The target is a DUF2922 domain-containing protein from a Bacillota bacterium, possibly just one domain of it.

Target sequence: MAQSLQMIFQNEEGRNVNISIADARVDLEPLDVETAMNDIVSGNLFITNGGEIIKPVRGQLVSRYVQTIVEF

The starting design, an 85-residue minibinder: MERIKVKKGAKKLAAALKLLYSDMTPLLMVRENGVNFLYVKRDGKIAVLVINENGTITLRDTDDTLEEVKEKGKKAEVLYVAIED

Every structure and outcome described here is computed, not measured.

The binder's first strand and flanking loops run along target L45 to N49, making backbone hydrogen bonds. Binder E2 forms a salt bridge with target R15, and binder K7 forms one with target E52. From the binder's first helix, L19 rests on target T35 and A36, while L20 sits among target L5, M7, I21 and A36. Binder G55 and I57 pair with the backbone of target S20 and A22. Each variant is compared with the template, the best design so far.

## Variant 1

R3K + M24I leaves predicted binding about the same. Binder K3 keeps the backbone hydrogen bond to target N49, which needs no particular side chain, but gives up arginine's packing there. Position 24 has no steady target contact either way. The template stays.

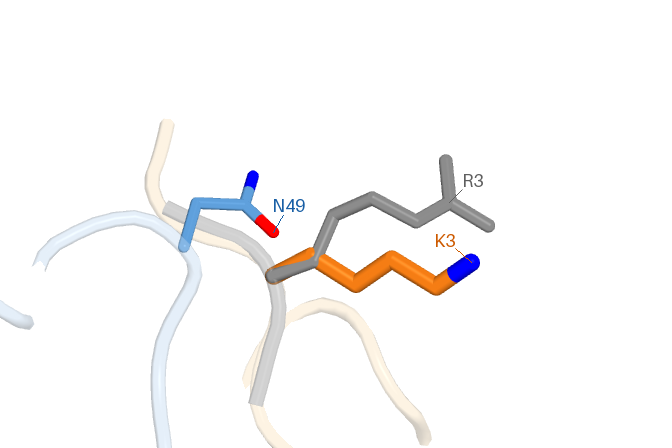
R3K beside target N49, with the old side chain gray, the new one orange and the target blue. The close-ups each come from a single predicted structure, whose polar contacts are dashed; some don't hold up in repeat predictions, and the text doesn't count them.

## Variant 2

Y21W + S22Q + G55T is predicted to weaken binding sharply. Binder W21 hydrogen-bonds to the backbone of target A22 and D23, Q22 meets target R25, and T55 reaches target N18. Binder E2 loses its packing on target R15, but the mostly added contacts do not explain so large a drop.

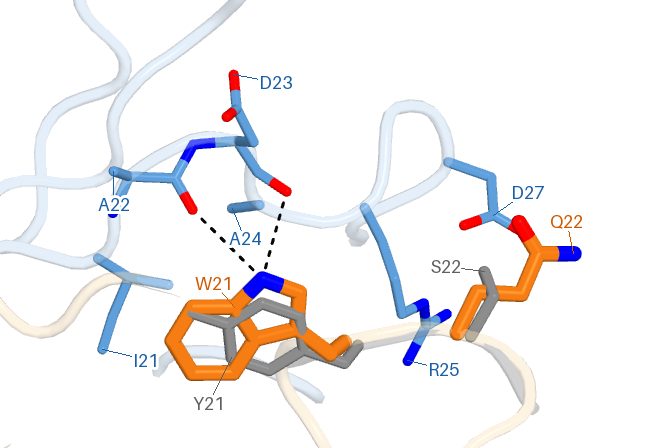
Y21W + S22Q with target I21 to R25 and D27.

## Variant 3

K5Q + I57K comes out far behind in the prediction, with no reliable placement of the binder. In the template both positions make backbone bonds, and I57 also packs against target I21. A charge may be unwelcome on that hydrophobic surface.

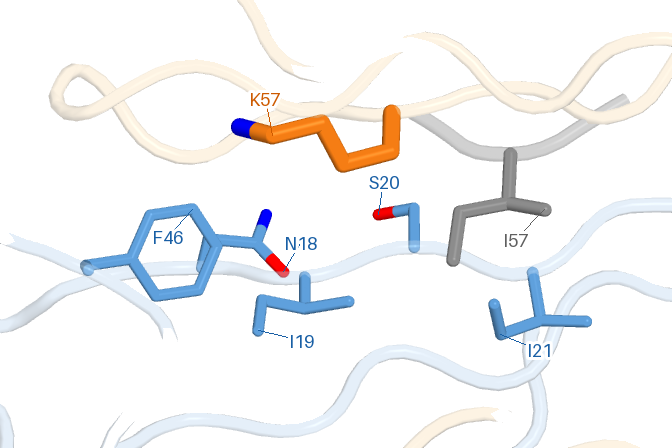
I57K with target N18 to I21 and F46.

## Variant 4

L20W + G55M + I57V is predicted to destabilize the complex greatly, and the binding geometry is again uncertain. Tryptophan may be too large for the pocket that holds binder L20, though the two strand replacements could also be responsible.

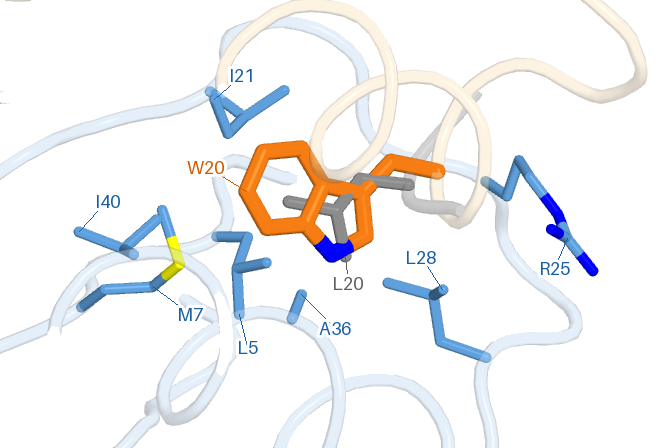
L20W among target L5, M7, I21, R25, L28, A36 and I40.

## Variant 5

With K7E + L13M + L20E, predicted binding is much weaker and no trustworthy arrangement emerges. In the template's geometry, binder E7 would face the like charge of target E52, and E20 would replace a leucine lodged among hydrophobic side chains. Either could be costly.

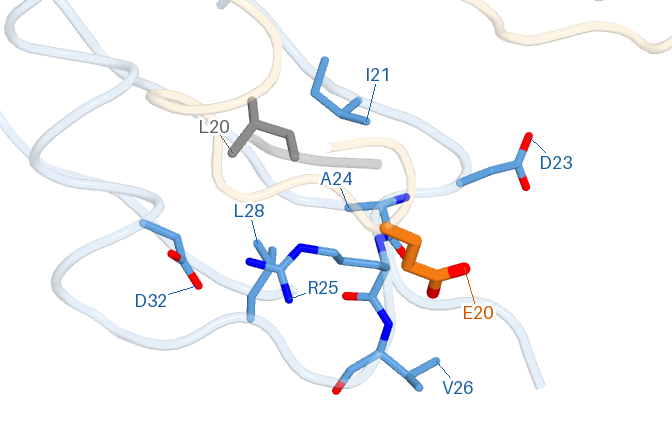
L20E laid onto the earlier pose, near target I21, R25, L28 and D32.

## Variant 6

E2D + I4L + T58V makes little difference to predicted binding. Binder D2 keeps the hydrogen bond to target N11 and the salt bridge to target R15, and L4 covers target I19 and F46 as isoleucine does. Binder V58 only grazes target A22. The main chemistry is preserved, and the template stays.

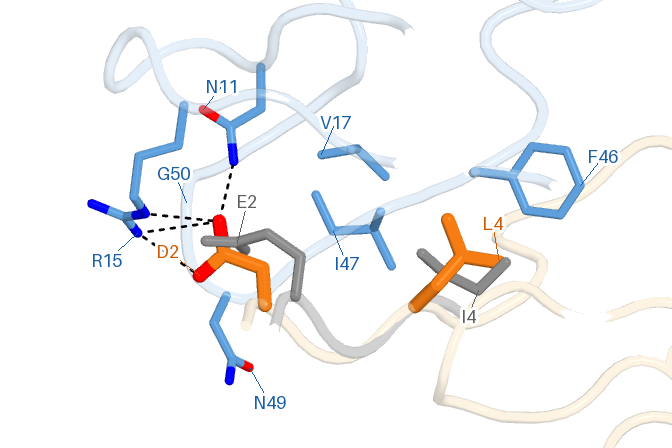
E2D + I4L with target N11, R15, V17, F46 and N49.

## Variant 7

E2R + K8S + T56S is predicted to weaken binding. Binder R2 holds none of glutamate's contacts, plausibly because target R15 repels it. Its neighbors let go too: binder R3 loses target N49, and I4 loses target I19 and F46. Positions 8 and 56 had little contact to lose.

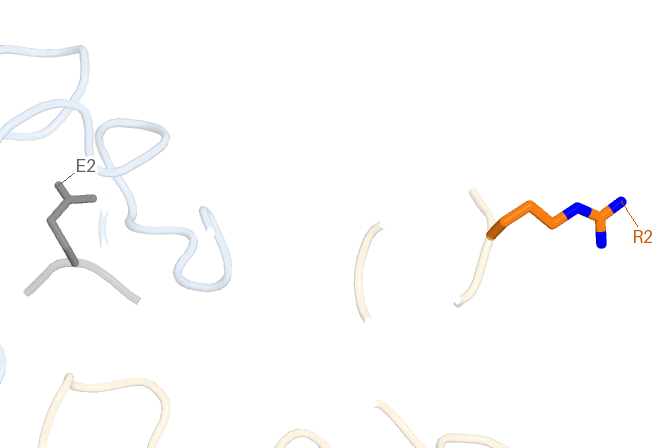
E2R with the old binder laid onto the new pose, and no target residue close enough to draw.

## Variant 8

I4L + L19H comes out ahead in the prediction. Binder L4 keeps the same partners. Binder H19 still lies on target T35 and A36 and adds a hydrogen bond to target D39, which leucine's side chain cannot make. That bond is a plausible source of the gain, though the replacements are not separated. Both enter the template.

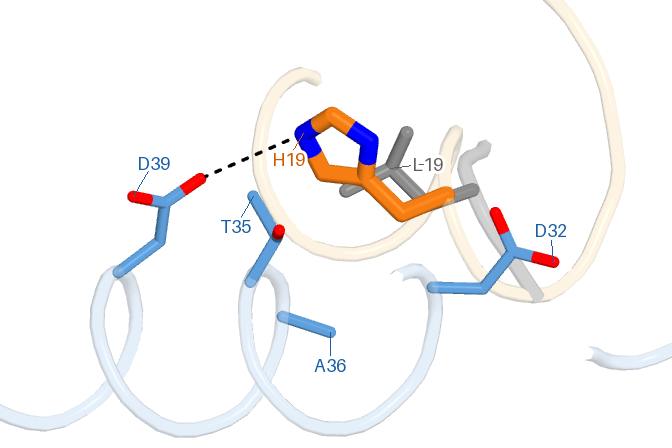
L19H with target D32, T35, A36 and D39.

## Variant 9

R3K + M29L + T56K is predicted to strengthen binding, and all three join the template. Binder K3 keeps its backbone bond, L29 has no steady target contact, and K56 loses threonine's hydrogen bond to target S20. Elsewhere, binder K7, A10 and A16 gain packing on target N44, L45 and D39, respectively. The replaced residues' own contacts do not explain the gain.

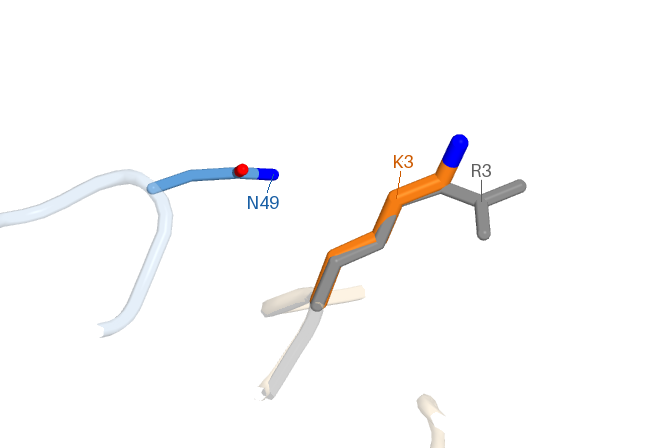
R3K next to target N49.

## Variant 10

Predicted binding is far weaker with L4M + K7L + H19R. The binder shifts: M4 and L7 have no steady contacts, and E2 loses target N11 and R15. Binder R19 packs on target D32 and T35 but lacks the bond to target D39. Much of the N-terminal grip appears to be lost.

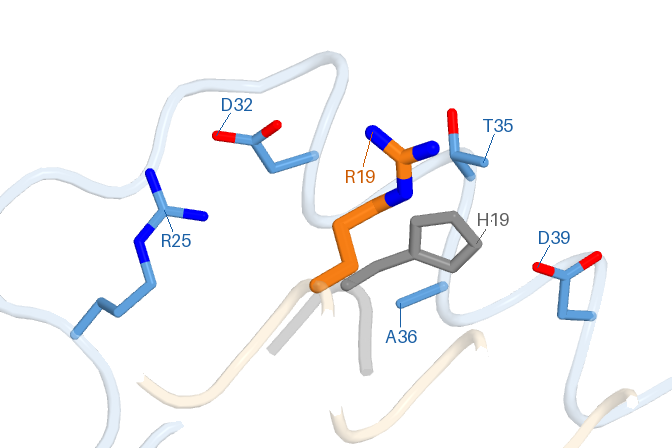
H19R with target R25, D32, T35, A36 and D39.

## Variant 11

K3R + L20M is predicted to destabilize the complex. Binder R3 regains packing on target N49. Binder M20 reaches target L28 and D32 but leaves target M7 and A36, suggesting that branched leucine fits this pocket better than the flexible, unbranched methionine.

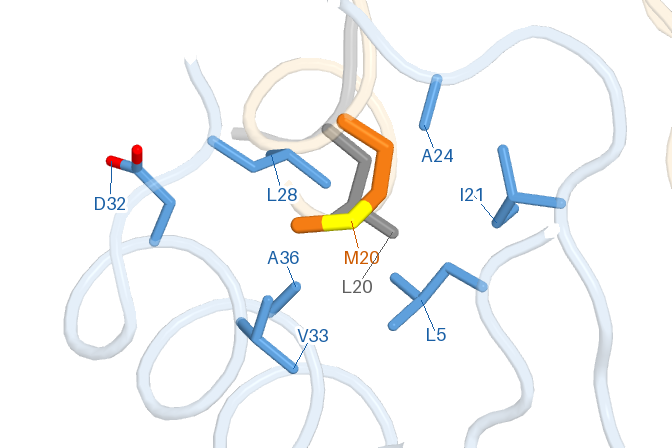
L20M among target L5, I21, L28, D32, V33 and A36.

## Variant 12

V6L + A16F falls far behind in the prediction. Both side chains find more hydrophobic contact: binder L6 adds target L45, and F16 trades target D39 for I40 and L45. However, binder H19 loses its bond to target D39, and Y21 its bond to target R25. The added bulk may push the helix out of position.

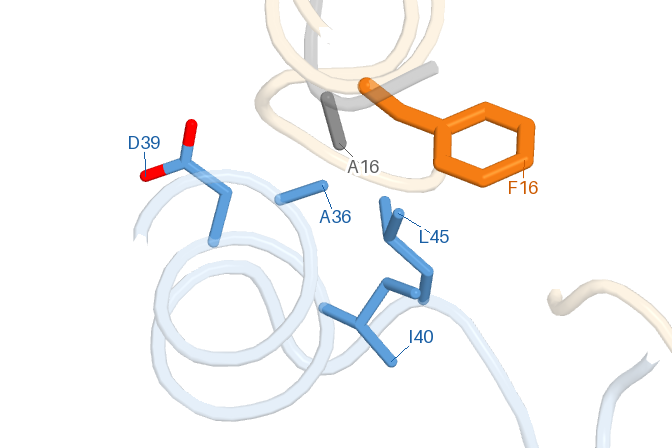
A16F with target A36, D39, I40 and L45.

## Variant 13

K5V + K7D is predicted to weaken binding greatly. Backbone bonds survive at both positions, but binder D7 loses the salt bridge to target E52 and the packing on target N44 and L45. A short acid offers neither lysine's positive charge nor its long hydrocarbon stem, which probably matters here.

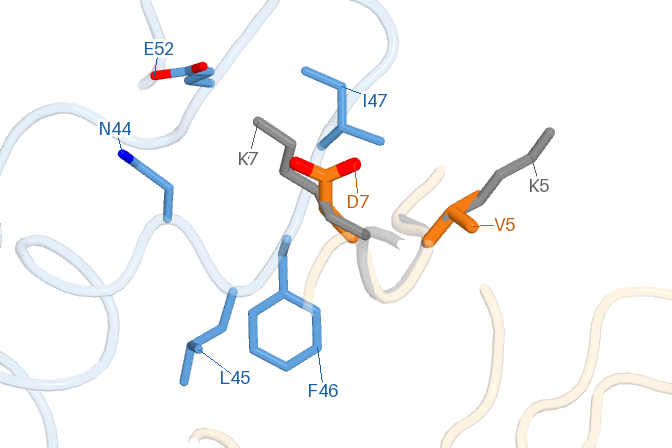
K5V + K7D with target N44 to I47 and E52.

## Variant 14

E2V + G55F + T58M gives much weaker predicted binding. Binder V2 touches target T48 but cannot make glutamate's polar bonds, and K3 loses its backbone bond to target N49. New packing by binder F55 on target N18 and I19, and by M58 on target A22, apparently does not compensate.

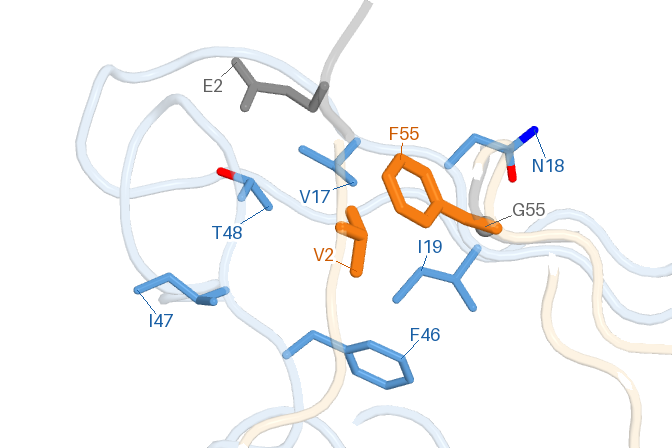
E2V + G55F with the old binder laid onto the new pose, near target V17 to I19 and F46 to T48.

## Variant 15

K7R + L20F comes out behind in the prediction. Binder R7 keeps the salt bridge to target E52 but stops packing on target L45 and I47. Binder F20 occupies the pocket and adds target L28, yet loses the backbone bond to target R25, while H19 loses its bond to target D39. The larger ring may unsettle the helix.

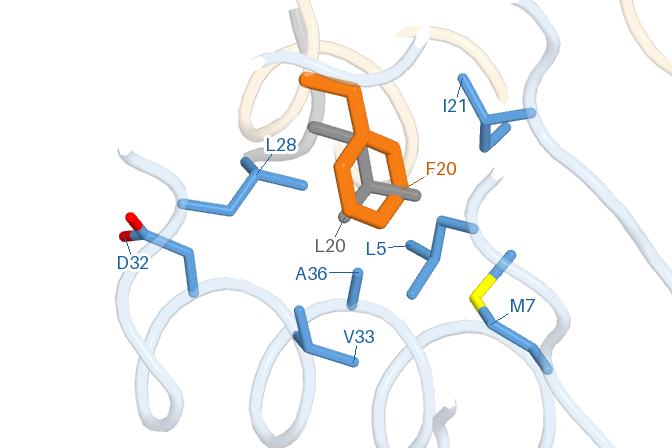
L20F among target L5, M7, I21, L28, V33 and A36.

## Variant 16

K3R + H19L + K56T is predicted to destabilize the complex markedly. All three restore starting residues. Binder R3 packs on target N49 again and T56 only brushes target S20, while L19 forfeits the hydrogen bond to target D39. This fits a useful role for histidine without isolating it.

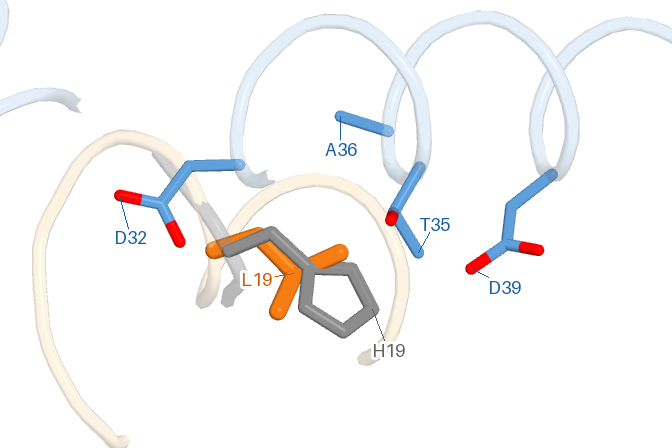
H19L with target D32, T35, A36 and D39.

## Variant 17

With E2K + A10G + I51L, predicted binding is far weaker. Binder K2 loses all of glutamate's contacts, echoing the earlier charge reversal, and K3 loses target N49. Binder G10 no longer touches target L45. Binder L51 gains packing on target F46, seemingly too little to offset these losses.

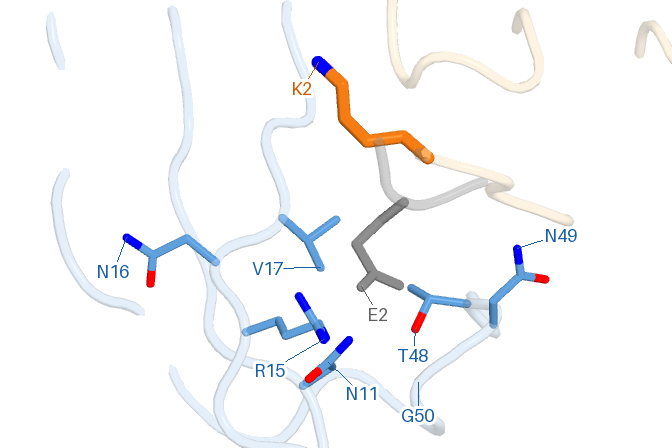
E2K with target N11, R15 to V17 and T48 to G50.

## What the target wants

The best design is variant 9, carrying R3K + I4L + L19H + M29L + T56K. Its interface is confidently modelled, and its predicted binding is much stronger than that of the start.

Final sequence: MEKLKVKKGAKKLAAALKHLYSDMTPLLLVRENGVNFLYVKRDGKIAVLVINENGKITLRDTDDTLEEVKEKGKKAEVLYVAIED

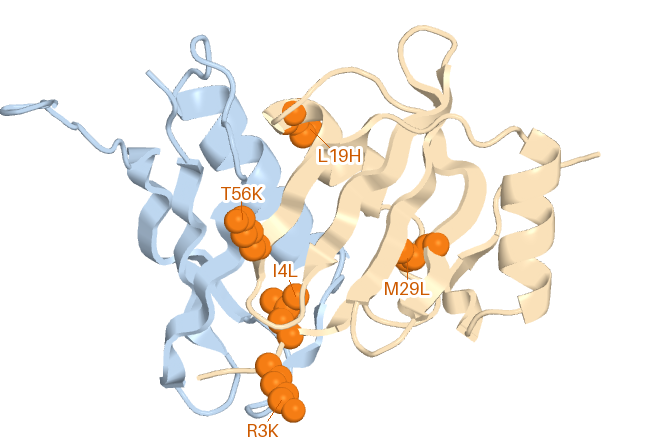
The final complex, with the target pale blue, the binder pale orange and side chains that differ from the start as orange spheres.

Because the replacements come in groups, preferences at single positions are inferences. The predictions favor backbone pairing along two target edges, through binder positions 3, 5 and 7 on one and 55 and 57 on the other. They favor an acid at binder position 2 for target N11 and R15, and lysine at 7 to cover target N44 to I47 and reach E52.

Medium aliphatic side chains suit binder positions 4, 6 and 13 around target F46, and isoleucine suits 57 against target I19 and I21. On the binder's helix, the predictions favor leucine at 20 in the hydrophobic pocket, histidine at 19 beside target D39, and a small residue at 16.

They disfavor reversing or removing the charge at binder position 2 or 7, placing an aromatic ring, methionine or an acid at 20, putting a charge at 57, and enlarging G55. Extra packing repeatedly accompanies weaker predicted binding when existing hydrogen bonds or salt bridges are lost.